# Mutating a nanobody against a VRR-NUC domain-containing protein

The target, a VRR-NUC domain-containing protein: MKKEETSEKVFERELSKFVEESGGMAVKLLSQFIKGLPDRMFLLKSGIVVFVEFKSTGKKPTKIQSYIHAKIQALGFQVLVVDSVETYEEAKKIINHLLTMQKILYGR

The starting nanobody: EVQLQESGGGLVQAGGSLRLSCAASGSISSSFLAGWYRQAPGKQREVVAVILTGGRIMYVDSVKGRFTISRDNAKNTVYLQMNSLKPEDTAVYYCNVIDFSGRPSLEWGKGTLVTVSS

This is the structural model for those sequences.
């Protein structure tokens, strides 16, 4: 009876919680004017920005999403796609690494 | 999967220079975050230098002005030019690469030893 949430909603909630508990901000991206934005923008200390697109297992970014992701990457920002337990765990490992790195570089 | 090949370590006299290279092989995008880390005997591994996907560079204070990180995106290679080496720079140096495109991955090299003699 407790399987009404999609895997993408679970991944989005849990990763956002992890980021916020670590002192970052998890911003949901909503725009009436730009289609294909990633679901979340994670703002980490030291000015590090990671965009994340969450997909249900077996789904891929749409054509417009892929186009927008490529534009964001061409500007020098990071975009992750989380579409499975494996990619979720890797994304969490990456974000934790970035948070640890900034503590050492900035001494805070 | 990405594999990292480090090279350029060795023994050098204080005041000397070394250039470390880290070549990434396998499936990697041209958009990656890379860094050099080091671990001295009895100490924790620490970040030395990082280059972000957008080209922003950060250094730990102890190496500023002496070390330069760079990358060649066409060759998927990251460099660390180390000048004015001091005995306290003696450590195993590790390369780290984060590839954000496609399936995200975080990879470490096996390390290359740098020894700086007095």
């Amino acid at each position: 009876m407790k399987k009404e949430e999609t895997s993408e909603k679970v991944f989005e909630r849990e990763l956002s919680k992890f980021v916020e508990e670590s002192g970052g901000m998890a911003v949901k991206l909503l725009s009436q004017f730009i289609k294909g934005l990633p679901d979340r923008m994670f703002l980490l200390k030291s000015g590090i920005v990671v965009f994340v697109e969450f997909k249900s297992t077996g789904k891929k970014p749409t054509k417009i999403q892929s186009y927008i992701h490529a534009k964001i990457q061409a500007l020098g920002f990071q975009v992750l796609v989380v579409d499975s337990v494996e990619t979720y765990e890797e994304a969490k490992k990456i974000i934790n690494h970035l948070l640890t790195m900034q503590k050492i570089l900035y001494g805070r | 999967e990405v594999q990292l090949q480090e090279s350029g370590g060795g023994l050098v006299q204080a005041g000397g220079s070394l250039r470390l290279s880290c070549a990434a092989s396998g499936s990697i995008s041209s958009s990656f975050l890379a860094g050099w880390y080091r671990q001295a005997p009895g100490k924790q591994r620490e970040v030395v230098a990082v280059i972000l996907t957008g080209g922003r560079i950060m250094y730990v204070d102890s190496v500023k002005g002496r070390f330069t990180i760079s990358r060649d995106n066409a060759k998927n290679t990251v460099y660390l030019q180390m000048n004015s080496l001091k005995p306290e720079d003696t450590a195993v140096y590790y390369c780290n690469v984060i590839d954000f495109s496609g399936r995200p991955s975080l990879e470490w090299g096996k390390g290359t030893l740098v020894t700086v003699s007095s």

The site combined a target strand around Leu80, its neighbor Gln78, and a helical surface running from Thr87 to Tyr106. The binder's CDR3 lay across the target's Leu80 and Ile94, while its framework and CDR2 met His97, Met101 and Leu105. Numbering is sequential along each chain, not by an antibody scheme.

Every structure and binding verdict here was computed, and none was measured. Each design was compared with the reference, the best design up to that point.

## Pro104 to Ile and Ser105 to Lys

The binder's Pro104 rested on the target's Leu80 and Thr87, while Ser105 only grazed Glu90 and Ile94. With both mutated, the design ranked worse.

Ile104 reached the target's Leu80, Glu90, Ala91 and Ile94, and Lys105 stayed peripheral, but the binder's Leu106 lost its packing on Lys93 and Ile94. Removing proline may have loosened the loop, though the mutations cannot be judged separately.

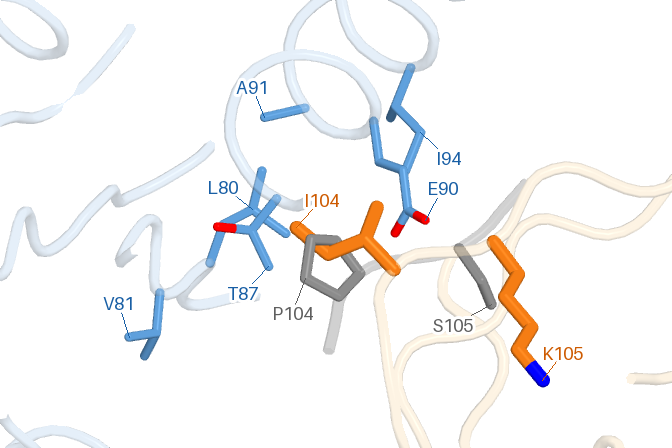
Pro104 to Ile and Ser105 to Lys near the target's Leu80, Thr87 and Ile94, with old side chains gray, new ones orange and target residues blue. The close-ups each come from a single predicted structure, whose polar contacts are dashed; some don't hold up in repeat predictions, and the text doesn't count them.

## Phe100 to Arg and Leu106 to Tyr

Phe100 lay against the target's Gln78, Leu80 and Ile94. Leu106 covered the target's Lys93, Ile94 and His97, its backbone hydrogen-bonded to Glu90. Predicted affinity fell sharply.

No reliable pose emerged. A charge on this greasy patch is a plausible cause, but the bulkier tyrosine could also be responsible.

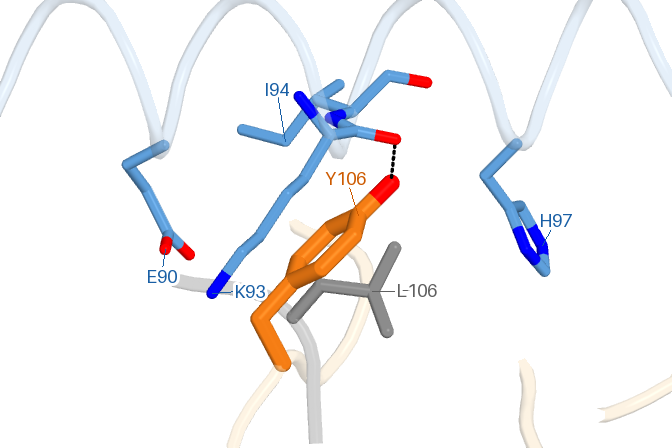
Leu106 to Tyr beside the target's Glu90, Lys93, Ile94 and His97.

## Phe100 to Leu

This mutation replaced only the ring that sat on the target's Gln78, Leu80 and Ile94. The design ranked higher and became the reference.

Leu100 packed against the target's Val50, Gln78 and Ile94, and its backbone hydrogen-bonded to Gln78 and to the backbone of Leu80. The binder's Phe32 also settled onto Ile48, Gln78 and Leu98, although Leu106 lost its Glu90 bond and Lys93 contact. The smaller side chain probably let the loop approach closely enough to pair with the target strand.

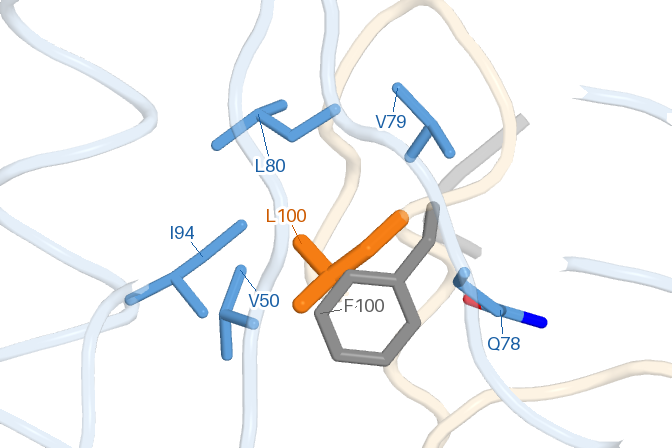
Phe100 to Leu among the target's Val50, Gln78, Leu80 and Ile94.

## Pro104 to His

In the new reference, Pro104 touched the target's Leu80, Thr87 and Glu90. Histidine brought a large predicted loss.

It only brushed the target's Glu90 and Ile94, and the binder's Leu100 lost its backbone bonds and its packing on target Val50. Proline's compact, rigid ring seemed to support the neighboring stretch of loop.

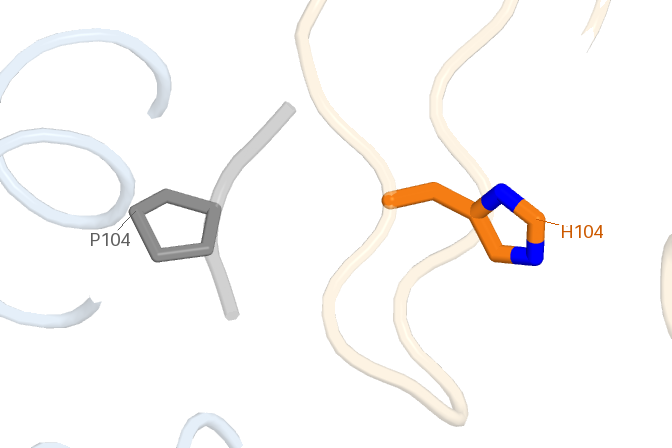
Pro104 to His, with the old binder laid onto the new pose and no target residue close enough to draw.

## Met58 to Lys

Met58, in CDR2, leaned on the target's Leu105. The lysine design ranked lower.

Lys58 kept that contact and added the target's Ser46. The binder's Ser31, Leu52 and Thr53 found new contacts, but Phe32 came away from the target's Ile48, Gln78 and Leu98. The interface apparently shifted, and the trade may have been a poor one.

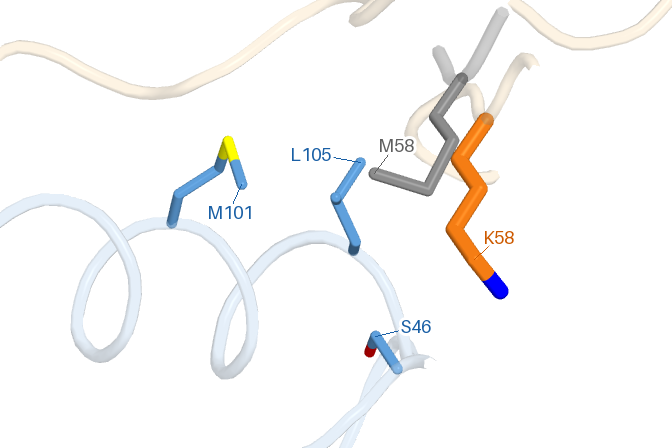
Met58 to Lys near the target's Ser46, Met101 and Leu105.

## Ser101 to Gly

The backbone of Ser101 was hydrogen-bonded to the target's Gln78. With glycine there, the design ranked far worse.

Gly101 made only slight contact with the target's Gln73. The binder's Leu106 regained its Glu90 bond, but Leu100 again lost its backbone bonds and its hold on target Val50. Glycine's flexibility probably made the strand-pairing conformation harder to maintain.

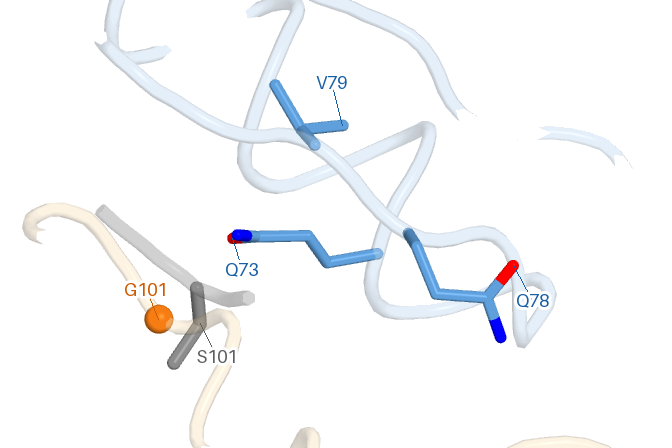
Ser101 to Gly near the target's Gln73, Gln78 and Val79.

## Leu52 to Tyr

Leu52, in CDR2, scarcely reached the target's Ile48. Predicted affinity rose, and the tyrosine was carried forward alongside Leu100.

Tyr52 lightly touched the target's Ile48, Met101 and Gln102, and the binder's Ser101 gained a hydrogen bond to the backbone of Val79. The longer side chain may have bridged a gap to the helix, though such faint contacts explain the gain only partly.

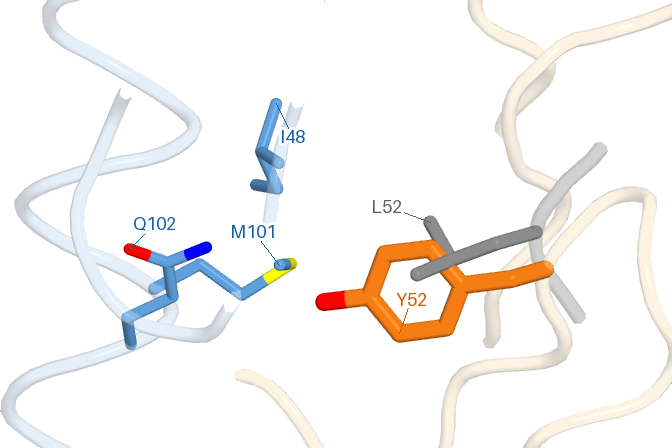
Leu52 to Tyr facing the target's Ile48, Met101 and Gln102.

## Pro104 to His, with Tyr52 present

Pro104 now sat against the target's Leu80, Thr87, Glu90 and Ala91. Mutating it to histidine ranked far below the reference.

The complex could not be placed with confidence. Whatever Tyr52 contributed apparently could not make up for this change in CDR3.

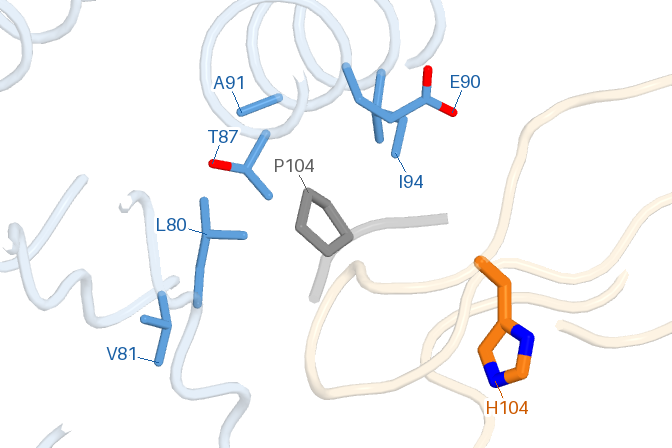
Pro104 to His laid onto the earlier design's pose, near the target's Leu80, Thr87, Glu90 and Ala91.

## Asp99 to Glu and Gly102 to Tyr

Asp99 skimmed the target's Gln78 and Ile94, while Gly102 made backbone-to-backbone hydrogen bonds with Val79 and Val81. The result was a predicted loss.

Glu99 stayed marginal, and Tyr102 kept the bond to the target's Val79 but not to Val81. The binder's Leu100 lost its backbone bonds, and Arg103 left the target's Thr87. The pairing may depend on glycine's small size and backbone freedom, although Glu99 could share the blame.

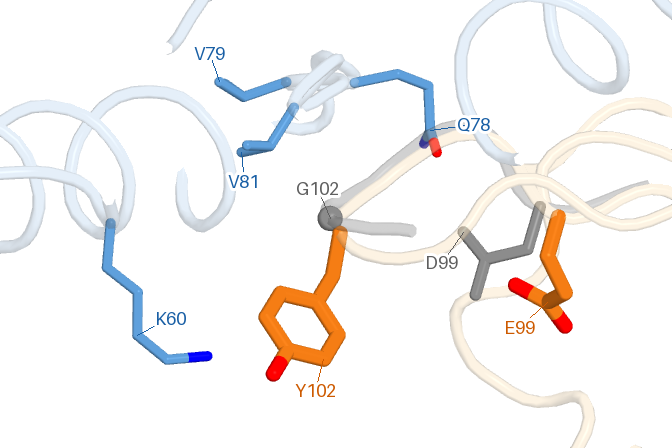
Gly102 to Tyr and Asp99 to Glu, with the target's Lys60, Gln78, Val79 and Val81.

## Leu100 to Tyr

Leu100 nestled among the target's Val50, Gln78 and Ile94, with backbone bonds to Gln78 and Leu80. Tyrosine ranked much lower.

It lay on the target's Gln78 and Leu80, and its backbone bonded to Gln73 instead. The binder's Tyr52 gained packing on Met101, but Phe32 lost its contacts. Like the original phenylalanine, the ring seemed too bulky to let the loop sit close.

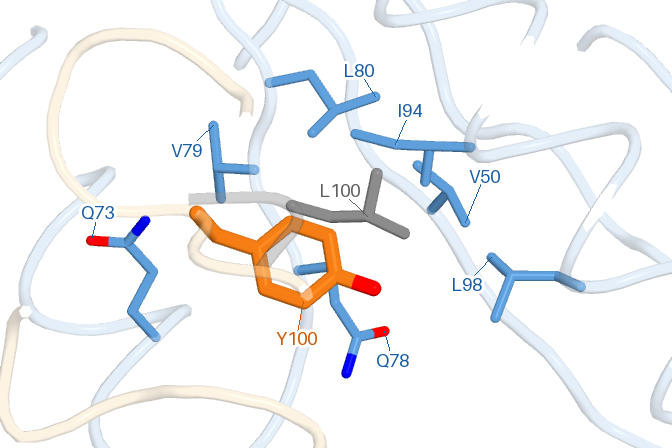
Leu100 to Tyr among the target's Val50, Gln73, Gln78, Leu80 and Ile94.

## Tyr52 to Val

Tyr52 had only glancing contacts with the target's Ile48, Met101 and Gln102. Predicted affinity fell with valine.

Val52 packed on the target's Ile48 but no longer reached Met101 or Gln102. Reach toward the helix may therefore have mattered more than a firmer touch on Ile48.

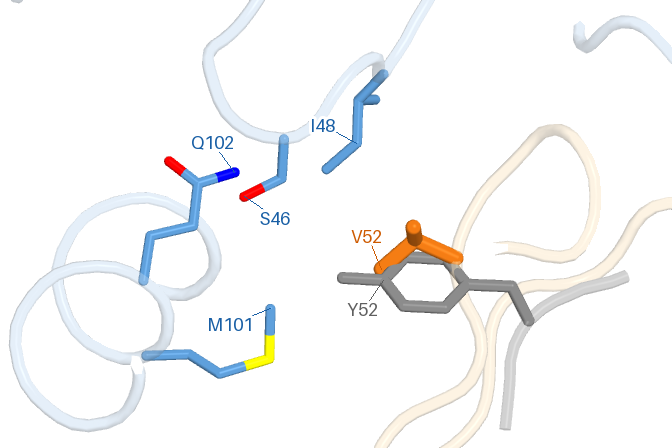
Tyr52 to Val near the target's Ile48, Met101 and Gln102.

## Met58 to Phe and Leu100 to Pro

Met58 rested on the target's Leu105 and Tyr106, and Leu100 supplied both packing and backbone bonds around Gln78 and Leu80. Together these mutations ranked far worse.

The prediction gave no dependable pose. Proline lacks a backbone NH and could well have disrupted strand pairing, but the effect of Phe58 was not isolated.

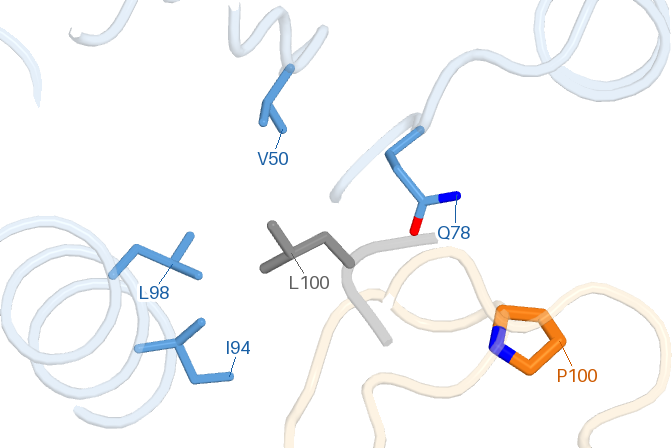
Leu100 to Pro laid onto the earlier design's pose, near the target's Val50, Gln78, Ile94 and Leu98.

## Ser31 to Thr

Ser31, in CDR1, just grazed the target's Gln78. The design ranked about level with the reference, which was kept.

Thr31 made no consistent contact with the target. At this edge of the interface, an extra methyl group probably had little to help or hinder.

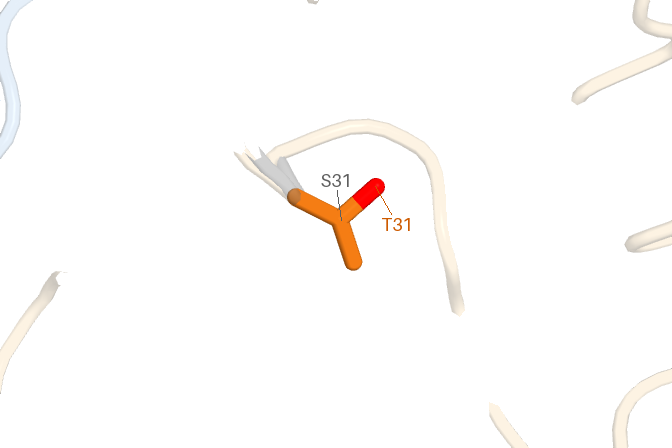
Ser31 to Thr, with no target residue close enough to draw.

## Tyr52 to Gly

This mutation removed the side chain that extended toward the target's Ile48, Met101 and Gln102. The predicted loss was large.

No trustworthy pose remained. Glycine may have both left a gap and loosened CDR2, which would fit a steeper fall than valine caused.

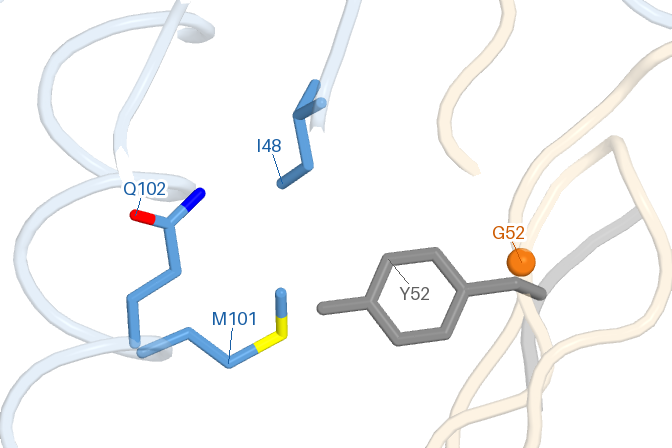
Tyr52 to Gly beside the target's Ile48, Met101 and Gln102.

## Met58 to Lys and Leu106 to Met

Met58 lay against the target's Leu105 and Tyr106, and Leu106 against Ile94 and His97. The pair ranked better and became the reference.

Lys58 preserved methionine's contacts, while Met106 kept leucine's and added the target's Lys93. A longer, flexible side chain at 106 may follow the helix more closely. Lys58 alone had ranked lower, but that was before Tyr52 was introduced, so neither mutation can take the credit.

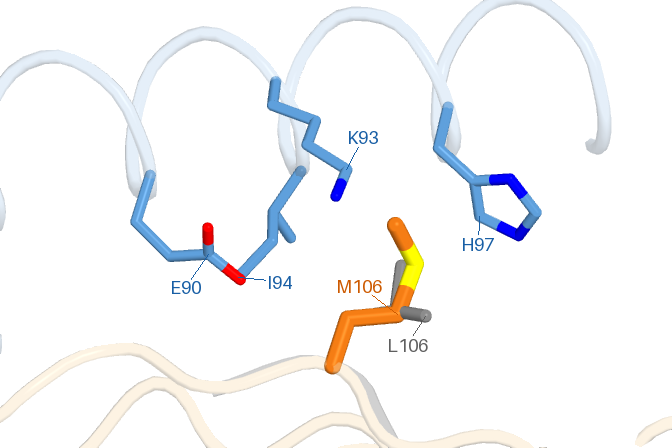
Leu106 to Met against the target's Glu90, Lys93, Ile94 and His97.

## Leu100 to Phe

Leu100 still held the target's Val50, Gln78 and Ile94 and paired with the backbone of Leu80. Restoring phenylalanine sent predicted affinity steeply down.

Phe100 packed on the target's Gln78, Leu80 and Ile94, but its backbone bonded to Gln73, as tyrosine's had. The binder's Tyr52 and Met106 gained contacts, while Ser30 lost its bond to the target's Gln78 and Phe32 left Ile48 and Gln78. An aromatic ring again appeared to keep the loop from seating.

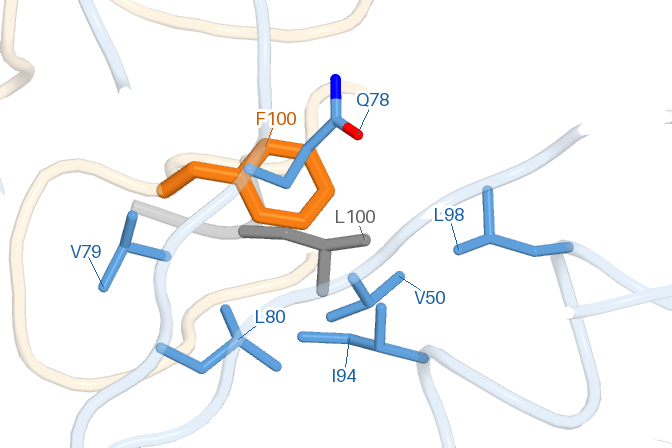
Leu100 to Phe among the target's Val50, Gln78, Leu80 and Ile94.

## Pro104 to His, with Lys58 and Met106 present

Pro104 remained against the target's Leu80, Thr87, Glu90 and Ala91. The histidine design ranked far lower.

His104 kept those contacts, added the target's Ile94, and hydrogen-bonded to the backbone of Thr87 and Ala91. Yet the binder's Ser30, Phe32 and Leu100 lost contacts with the target's Gln78, Ile48 and Val50, respectively. Richer local contact seemingly came at the expense of the wider fit.

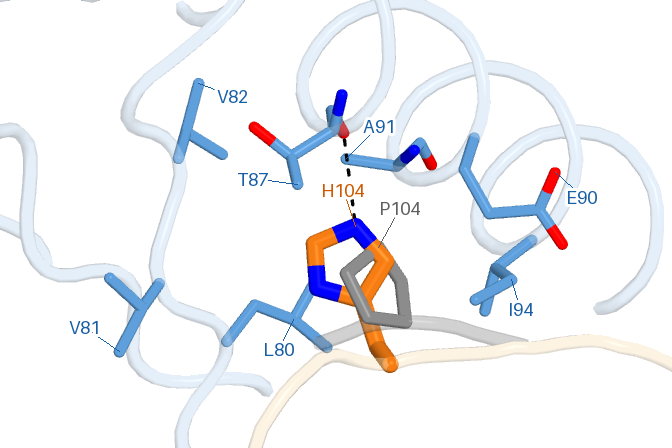
Pro104 to His near the target's Leu80, Thr87, Glu90, Ala91 and Ile94.

## The best design

The best design carried Leu52 to Tyr, Met58 to Lys, Phe100 to Leu and Leu106 to Met. It ranked far above the start, with a confidently predicted interface.

Its sequence: EVQLQESGGGLVQAGGSLRLSCAASGSISSSFLAGWYRQAPGKQREVVAVIYTGGRIKYVDSVKGRFTISRDNAKNTVYLQMNSLKPEDTAVYYCNVIDLSGRPSMEWGKGTLVTVSS

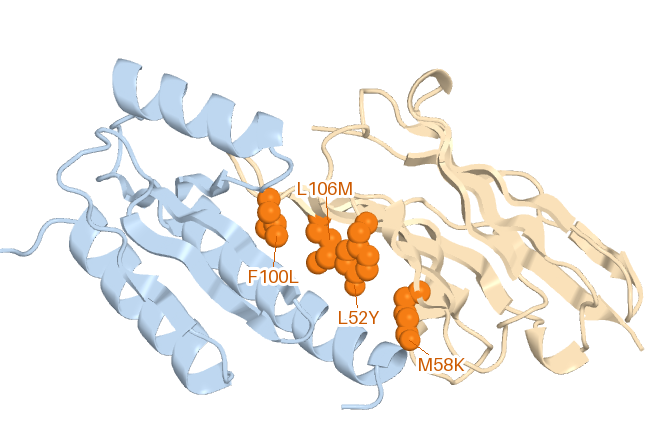
The whole final complex, with the target pale blue, the binder pale orange and side chains that differ from the start as orange spheres.

## What this target wants

The predictions favored a CDR3 that paired its backbone with the target from Gln78 to Val81. That meant leucine at binder position 100, reaching the target's Val50 and Ile94, followed by Ser101, Gly102 and a compact Pro104. In the final model, the binder's Arg103 added a salt bridge to Glu86, and Phe32 covered the target's Ile48, Gln78 and Leu98.

Along the helix, the models favored a long side chain at binder position 52, where tyrosine ultimately hydrogen-bonded to the target's Gln102. Lys58 on the target's Leu105 and Tyr106, and Met106 on Lys93, Ile94 and His97, were favored only as a pair. The binder's Tyr37 and Trp108 held His97 in both the starting and final models, but were never varied.

The predictions argued against aromatic rings at binder position 100, glycine at 101, histidine at 104 and short side chains at 52. New local contacts did not make up for disturbing the strand pairing or the packing of Phe32.